# Reading the interface of a minibinder against a Nakamurella alba helicase-associated domain

The starting design is a 64-residue minibinder that lays two helices against a helicase-associated domain-containing protein from Nakamurella alba. All structures and binding effects here are model predictions, so don't take them as experimental findings.

Target, possibly one domain of the full protein: MVKGEQTLDGDDARWSLHLEAVAEHVARTGRLPSMAKGVDPQERSLGYWINNQRRAHSIGLLHPHRVRRLNAAVPIWYDRFMHRGPRARG

Starting binder: SREEDIRQLENFLRTTRRLIRILGRQIRDNPGMSREEIRARVERFIRVEAAAFRRIVEDILAGQ

This is the structural model for those sequences.
């Protein structure tokens, strides 16, 4: 298979590295990585990544295997009430 | 900063494009999918993504 288009297995390898980094961040801080202005660029990148997983899940496009891995490694990953403030809505 | 706001919007829209590609692939991989099911999936995508986009814009305007 040509690597130009990601297969499930290849995409899973890169995806798994992001999952591990997010899990490590949560273990250290007790919170999901933030994408807010002014945070460390590496943390902000992880914040974008986890937010993208949440978006995909909300529209039914996140593969069930990945939902299971997120639930296991980062149990707080999908909580619509977490740190949204008064203007958070979906 | 405005630059950070632009990056946030760019990341959001880039991810929207990827999700459109995934949706399109699901439709292509299931040629028996009815027109009604295709419409339902597209309409859900539009509804959920519009709400997510509004939230990002509201956060930017609130200085978040």
């Amino acid at each position: 298979m040509v690597k130009g288009e990601q297969t499930l297995d290849g995409d899973d390898a890169r995806w798994s590295l992001h999952l591990e980094a997010v899990a490590e961040h949560v273990a250290r801080t007790g919170r999901l990585p933030s994408m807010a202005k002014g945070v460390d660029p590496q943390e902000r990148s992880l914040g974008y990544w986890i937010n993208n997983q949440r978006r995909a899940h909300s529209i039914g496009l996140l593969h069930p295997h990945r939902v299971r891995r997120l639930n296991a490694a980062v149990p707080i990953w999908y909580d619509r009430f977490m740190h949204r403030g008064p203007r958070a809505r979906g | 900063s405005r630059e950070e706001d632009i990056r946030q919007l760019e990341n959001f829209l880039r991810t929207t494009r990827r999700l459109i590609r995934i949706l399109g692939r699901q439709i292509r991989d299931n040629p028996g999918m009815s027109r009604e099911e295709i419409r339902a999936r597209v309409e859900r995508f539009i509804r959920v993504e519009a709400a997510a986009f509004r939230r990002i814009v509201e956060d930017i305007l609130a200085g978040q």

Binder helix 1 runs from target Lys37 and Arg44, past Tyr48, Asn52 and Arg55, to a hydrophobic patch of Ala56, Ile59 and Leu61. Helix 2 also covers target Ile59, and its Glu49 pairs with target Arg55. Each step is compared with the baseline, meaning the best design so far.

## Step 1: p.Phe53Leu

Binder Phe53, on helix 2, has no lasting target contact. For p.Phe53Leu, predicted binding is about steady. Leucine doesn't engage the target either, which probably explains the indifference. The baseline stays.

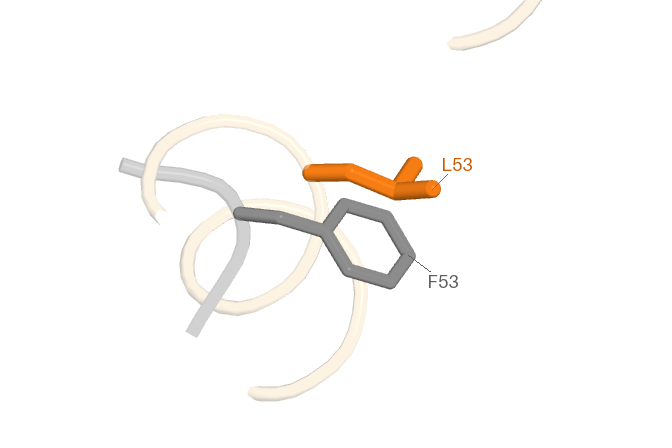
The p.Phe53Leu swap, old side chain gray and new orange, with no target residue (blue in other close-ups) near enough to draw. Only one of the repeated predictions is pictured each time, with dashes for its possible hydrogen bonds; a bond that most other predictions lack is treated as absent in the text.

## Step 2: p.Glu4Asp and p.Phe12Tyr

On helix 1, Glu4 rests against target Lys37 and salt-bridges target Arg44, while Phe12 meets target Arg55 through packing and a backbone hydrogen bond. When you put both swaps in, predicted affinity falls, so neither is kept. The model finds no reliable pose, leaving the cause unclear.

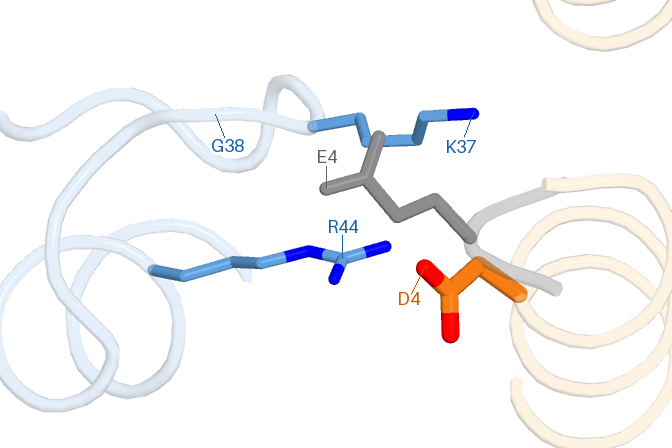
The p.Glu4Asp swap with target Lys37, Gly38 and Arg44.

## Step 3: p.Asp5His

Binder Asp5, early in helix 1, forms a salt bridge with target Lys37. The p.Asp5His form is predicted to grip less tightly. Its placement is uncertain, but a mostly neutral histidine would presumably forfeit that charge pairing. Asp5 stays.

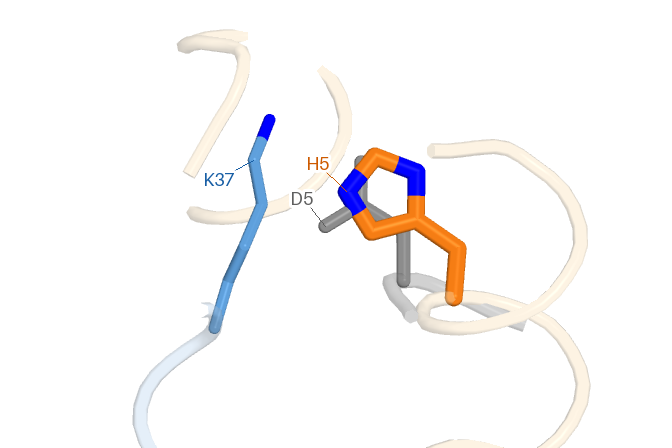
The p.Asp5His swap beside target Lys37.

## Step 4: p.Arg7Glu and p.Leu19Tyr

On helix 1, Arg7 sits near the likewise positive target Arg44, and Leu19 covers target Ala56, Ile59 and Leu61. Evaluated together, these swaps help predicted binding greatly, and both enter the baseline.

Glu7 salt-bridges target Arg44 and both packs against and hydrogen-bonds to target Tyr48. Tyr19 keeps the hydrophobic contacts, adds target Arg55 and hydrogen-bonds to the backbone of target Asn52. Elsewhere, binder Asp59 gains a backbone hydrogen bond to target Lys37, while binder Phe12 loses its own to target Arg55. Turning repulsion into attraction and anchoring a larger ring both plausibly help, though this step can't divide the credit.

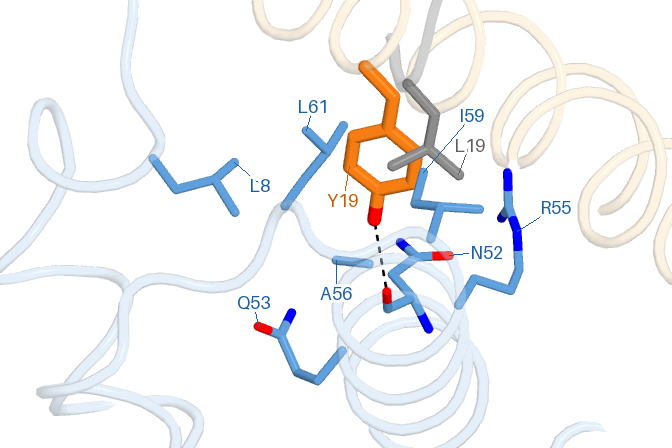
The p.Leu19Tyr swap among target residues including Asn52, Arg55, Ala56, Ile59 and Leu61.

## Step 5: p.Glu7Trp and p.Gln8Met

Binder Glu7 engages target Arg44 and Tyr48, and its neighbor Gln8 also leans on Tyr48. The binder bearing both swaps badly underperforms the baseline in the model and is dropped.

Both new side chains still touch Tyr48, but position 7's salt bridge and hydrogen bond vanish. So do hydrogen bonds from binder Glu4 and Asn11 to target Gly38 and Asn52, respectively. Hydrophobic bulk seems a poor substitute for this polar network.

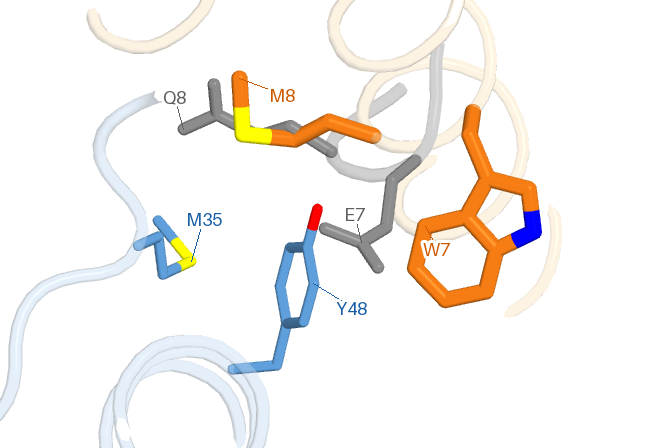
The p.Glu7Trp and p.Gln8Met swaps near target Met35 and Tyr48, with the old binder laid onto the new pose.

## Step 6: p.Thr15Ile and p.Tyr19Phe

Binder Thr15, midway along helix 1, touches target Asn52, whose backbone hydrogen-bonds with binder Tyr19. As a result of these swaps, predicted affinity is lost, and the baseline stands.

The pose shifts: Ile15 meets target Leu8, Phe19 retains only target Ile59, and binder Glu4 loses contacts. Binder Arg18 gains a salt bridge to target Asp9, apparently without compensating. Each swap removes a hydroxyl, and either could contribute.

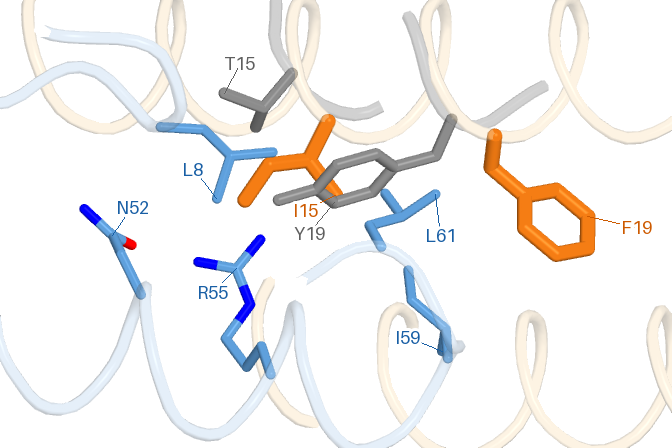
The p.Thr15Ile and p.Tyr19Phe swaps with target Leu8, Asn52, Arg55, Ile59 and Leu61, the old binder laid onto the new pose.

## Step 7: p.Gln8Leu and p.Glu49Ile

Binder Gln8 lies against target Tyr48, and binder Glu49 pairs with target Arg55. For this combination, computed binding is much lower, so it is discarded. No dependable pose emerges. Losing the salt bridge is a reasonable suspect, but that swap isn't isolated.

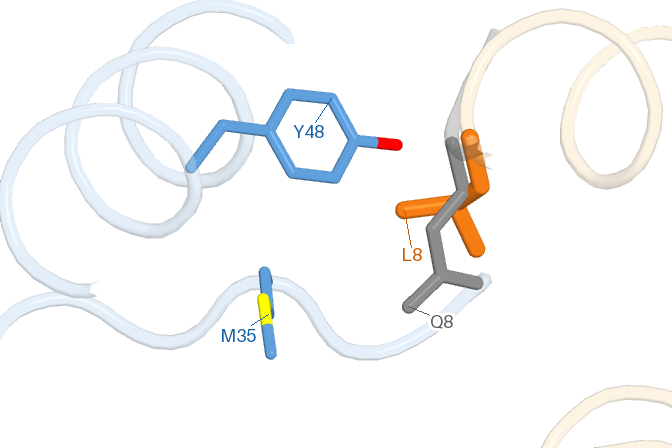
The p.Gln8Leu swap near target Met35 and Tyr48, with the variant laid onto the earlier pose.

## Step 8: p.Gln8Arg and p.Thr16Ile

On helix 1, Gln8 contacts target Tyr48 and Thr16 hydrogen-bonds to target Arg55. When you put these swaps in, predicted affinity roughly holds.

Arg8 still meets Tyr48, while Ile16 makes no steady contact. New hydrogen bonds to the target backbone at Ala56 and Gly60 may offset what is lost. Neither swap is carried forward.

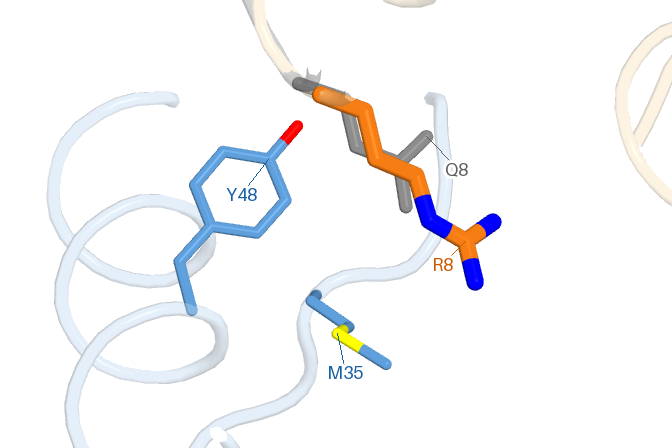
The p.Gln8Arg swap with target Met35 and Tyr48.

## Step 9: p.Leu13Val and p.Ile22Leu

Also on helix 1, Leu13 has no regular target partner, and Ile22 touches target Leu61. The doubly swapped form grips more tightly in the model and becomes the baseline.

Val13 stays out of contact, while Leu22 reaches target Thr7 and Leu8 as well as Leu61. Leucine's shape may fit this patch better, though an indirect effect of Val13 remains possible.

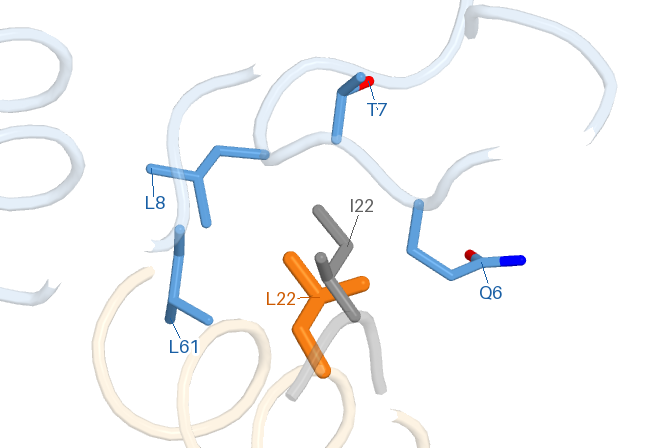
The p.Ile22Leu swap with target Gln6, Thr7, Leu8 and Leu61.

## Step 10: p.Ala52His and p.Arg55Ala

On helix 2, Ala52 grazes target Arg55, and the binder's own Arg55 has no persistent contact. Evaluated as a pair, the swaps hurt predicted binding and are left behind.

His52 hydrogen-bonds to target Asn51 and presses on target Arg55, which loses its packing with binder Phe12. Ala55 makes no steady contact. The histidine may disturb existing packing, or the removed arginine may matter indirectly.

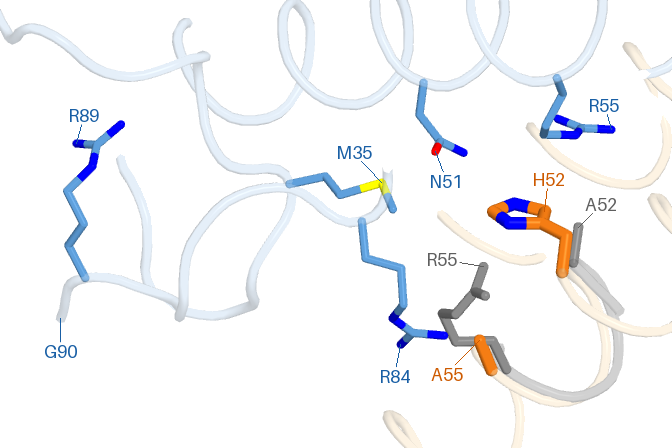
The p.Ala52His and p.Arg55Ala swaps with target residues including Met35, Asn51, Arg55 and Arg84.

## Step 11: p.Tyr19Phe

Binder Tyr19 spans target Arg55, Ala56, Ile59 and Leu61 and bonds to the Asn52 backbone. The binder bearing p.Tyr19Phe is predicted to underperform the baseline.

As in step 6, the pose shifts, the ring keeps only Ile59, and distant binder Glu4 loses contacts. This time only the tyrosine hydroxyl is removed, suggesting that its hydrogen bond holds the helix in register. Tyr19 stays.

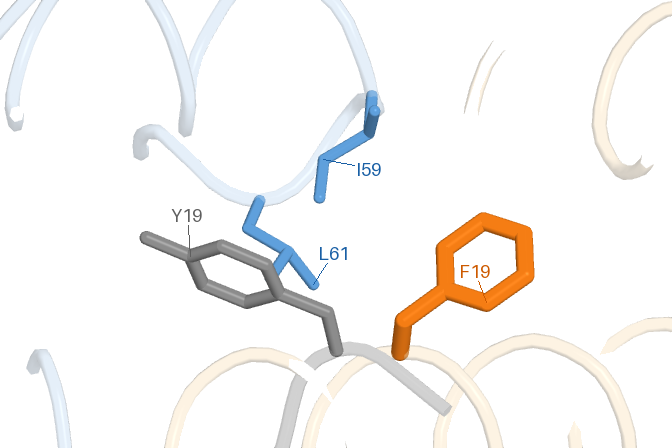
The p.Tyr19Phe swap with target Ile59 and Leu61, the old binder laid onto the new pose.

## Step 12: p.Gly63Glu

Gly63, in the binder's C-terminal tail, only brushes target Lys37. As a result of p.Gly63Glu, predicted affinity is neither appreciably gained nor lost. Glu63 does salt-bridge Lys37, but an ion pair on a presumably flexible tail may be worth little. The baseline is unchanged.

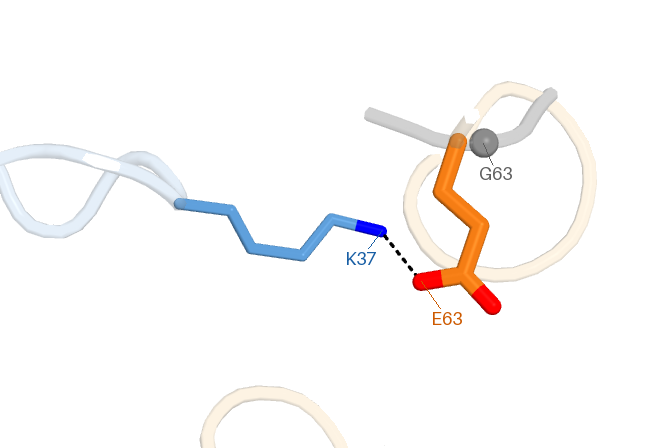
The p.Gly63Glu swap beside target Lys37.

## Step 13: p.Phe45Tyr

Binder Phe45, on helix 2, sits against target Ile59. For p.Phe45Tyr, predicted binding is higher, and the swap joins the baseline. Tyr45 touches the same residue, and binder Thr16 loses its hydrogen bond to target Arg55, so the contacts don't explain the gain.

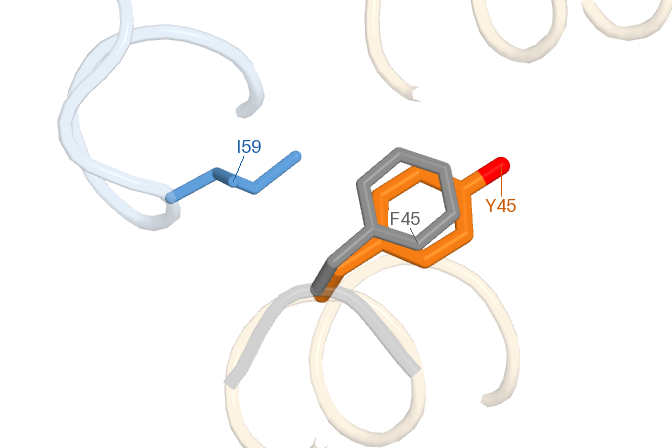
The p.Phe45Tyr swap beside target Ile59.

## Step 14: p.Thr16Asn and p.Leu22Met

Binder Thr16 now just skims target Arg55, and binder Leu22 rests on target Leu61. When you put both swaps in, modelled affinity falls, so they are dropped. Asn16 and Met22 have the same partners as before, leaving no clear explanation in the contacts.

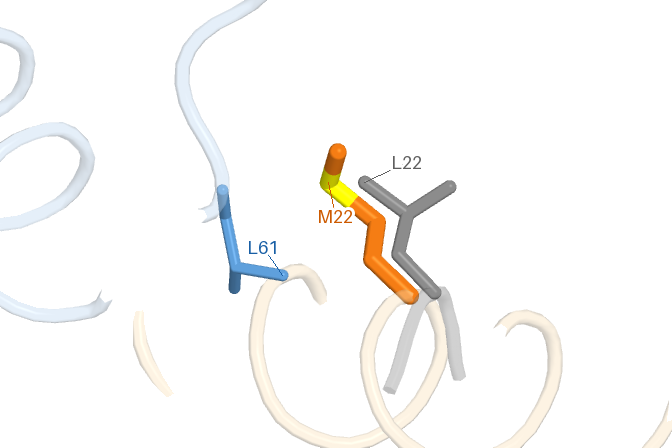
The p.Leu22Met swap beside target Leu61.

## Step 15: p.Glu4Gly and p.Glu49Phe

Binder Glu4 engages target Lys37, Gly38 and Arg44, while binder Glu49 pairs with target Arg55 and touches Ile59. This form is predicted to grip far less tightly and is discarded. It can't be placed with confidence, but removing two salt-bridging acids is a likely cause.

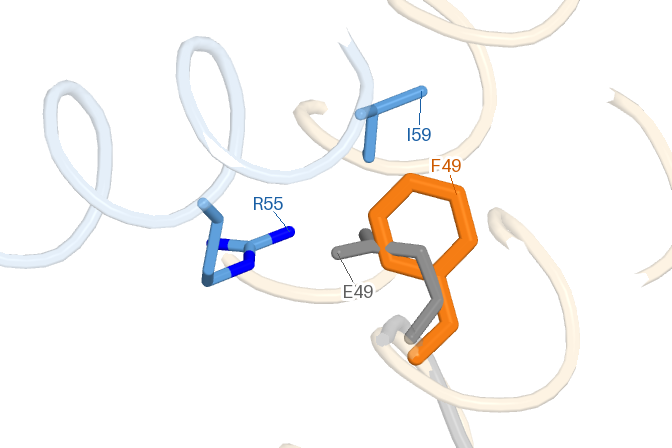
The p.Glu49Phe swap with target Arg55 and Ile59, the variant laid onto the earlier pose.

## Step 16: p.Glu4Asp and p.Gln64Ser

Binder Glu4 salt-bridges target Arg44, bonds to the Gly38 backbone and touches Lys37, which the binder's terminal Gln64 hardly reaches. Evaluated together, the swaps hurt computed binding, and neither is kept.

Both new residues preserve those contacts, but binder Glu7 loses its hydrogen bond to target Tyr48 amid other rearrangements. The shorter acid may force the helix to adjust, which would fit step 2, although p.Glu4Asp comes with a partner both times.

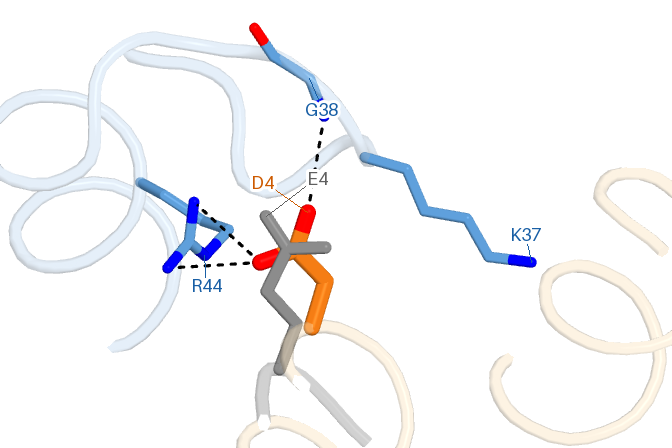
The p.Glu4Asp swap among target Lys37, Gly38 and Arg44.

## Step 17: p.Arg55Ile

Binder Arg55, on helix 2, makes only glancing contact with target Met35 and Asn51. The binder bearing p.Arg55Ile falls far short of the baseline in predicted binding, so arginine stays.

Ile55 touches target Arg84, while binder Glu4 loses its salt bridge to target Arg44 and binder Glu49 comes off target Ile59. Local contacts don't explain so large a drop. The arginine may support the binder's shape or pose, consistent with step 10.

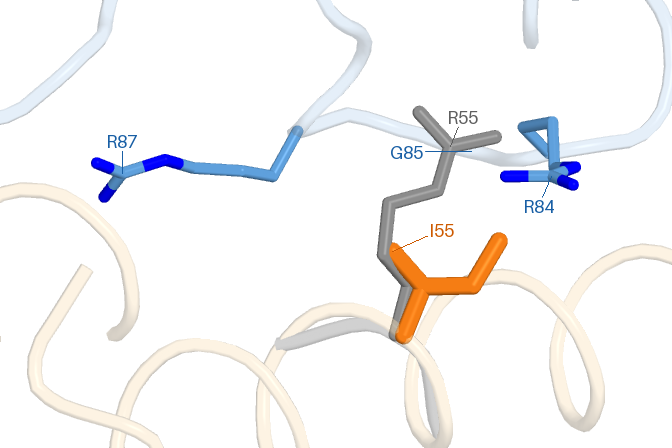
The p.Arg55Ile swap with target Arg84, Gly85 and Arg87, the old binder laid onto the new pose.

## The final design and what the target wants

The best design is the step 13 baseline, carrying p.Arg7Glu, p.Leu13Val, p.Leu19Tyr, p.Ile22Leu and p.Phe45Tyr. It is predicted to bind far better than the start, with a confidently modelled interface.

Final binder: SREEDIEQLENFVRTTRRYIRLLGRQIRDNPGMSREEIRARVERYIRVEAAAFRRIVEDILAGQ

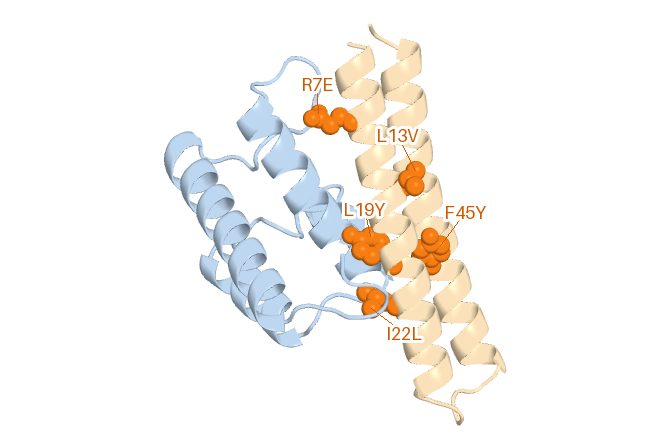
The final complex, target pale blue and binder pale orange, with side chains that differ from the start as orange spheres.

The predictions favor acids facing the target's basic residues: binder Glu4 and Glu7 at target Arg44, binder Asp5 at target Lys37, and binder Glu49 at target Arg55. At binder position 19 they favor tyrosine, whose ring covers the hydrophobic patch while its hydroxyl holds the target's Asn52 backbone. Around it, they favor binder Tyr45 against target Ile59 and binder Leu22, introduced together with Val13, against target Leu61.

They argue against replacing those acids with uncharged side chains, shortening Glu4 or removing the Tyr19 hydroxyl, though most evidence on the acids comes from paired swaps. They also favor keeping binder Arg55 despite its sparse contacts, and show no clear reward for an extra salt bridge from the tail.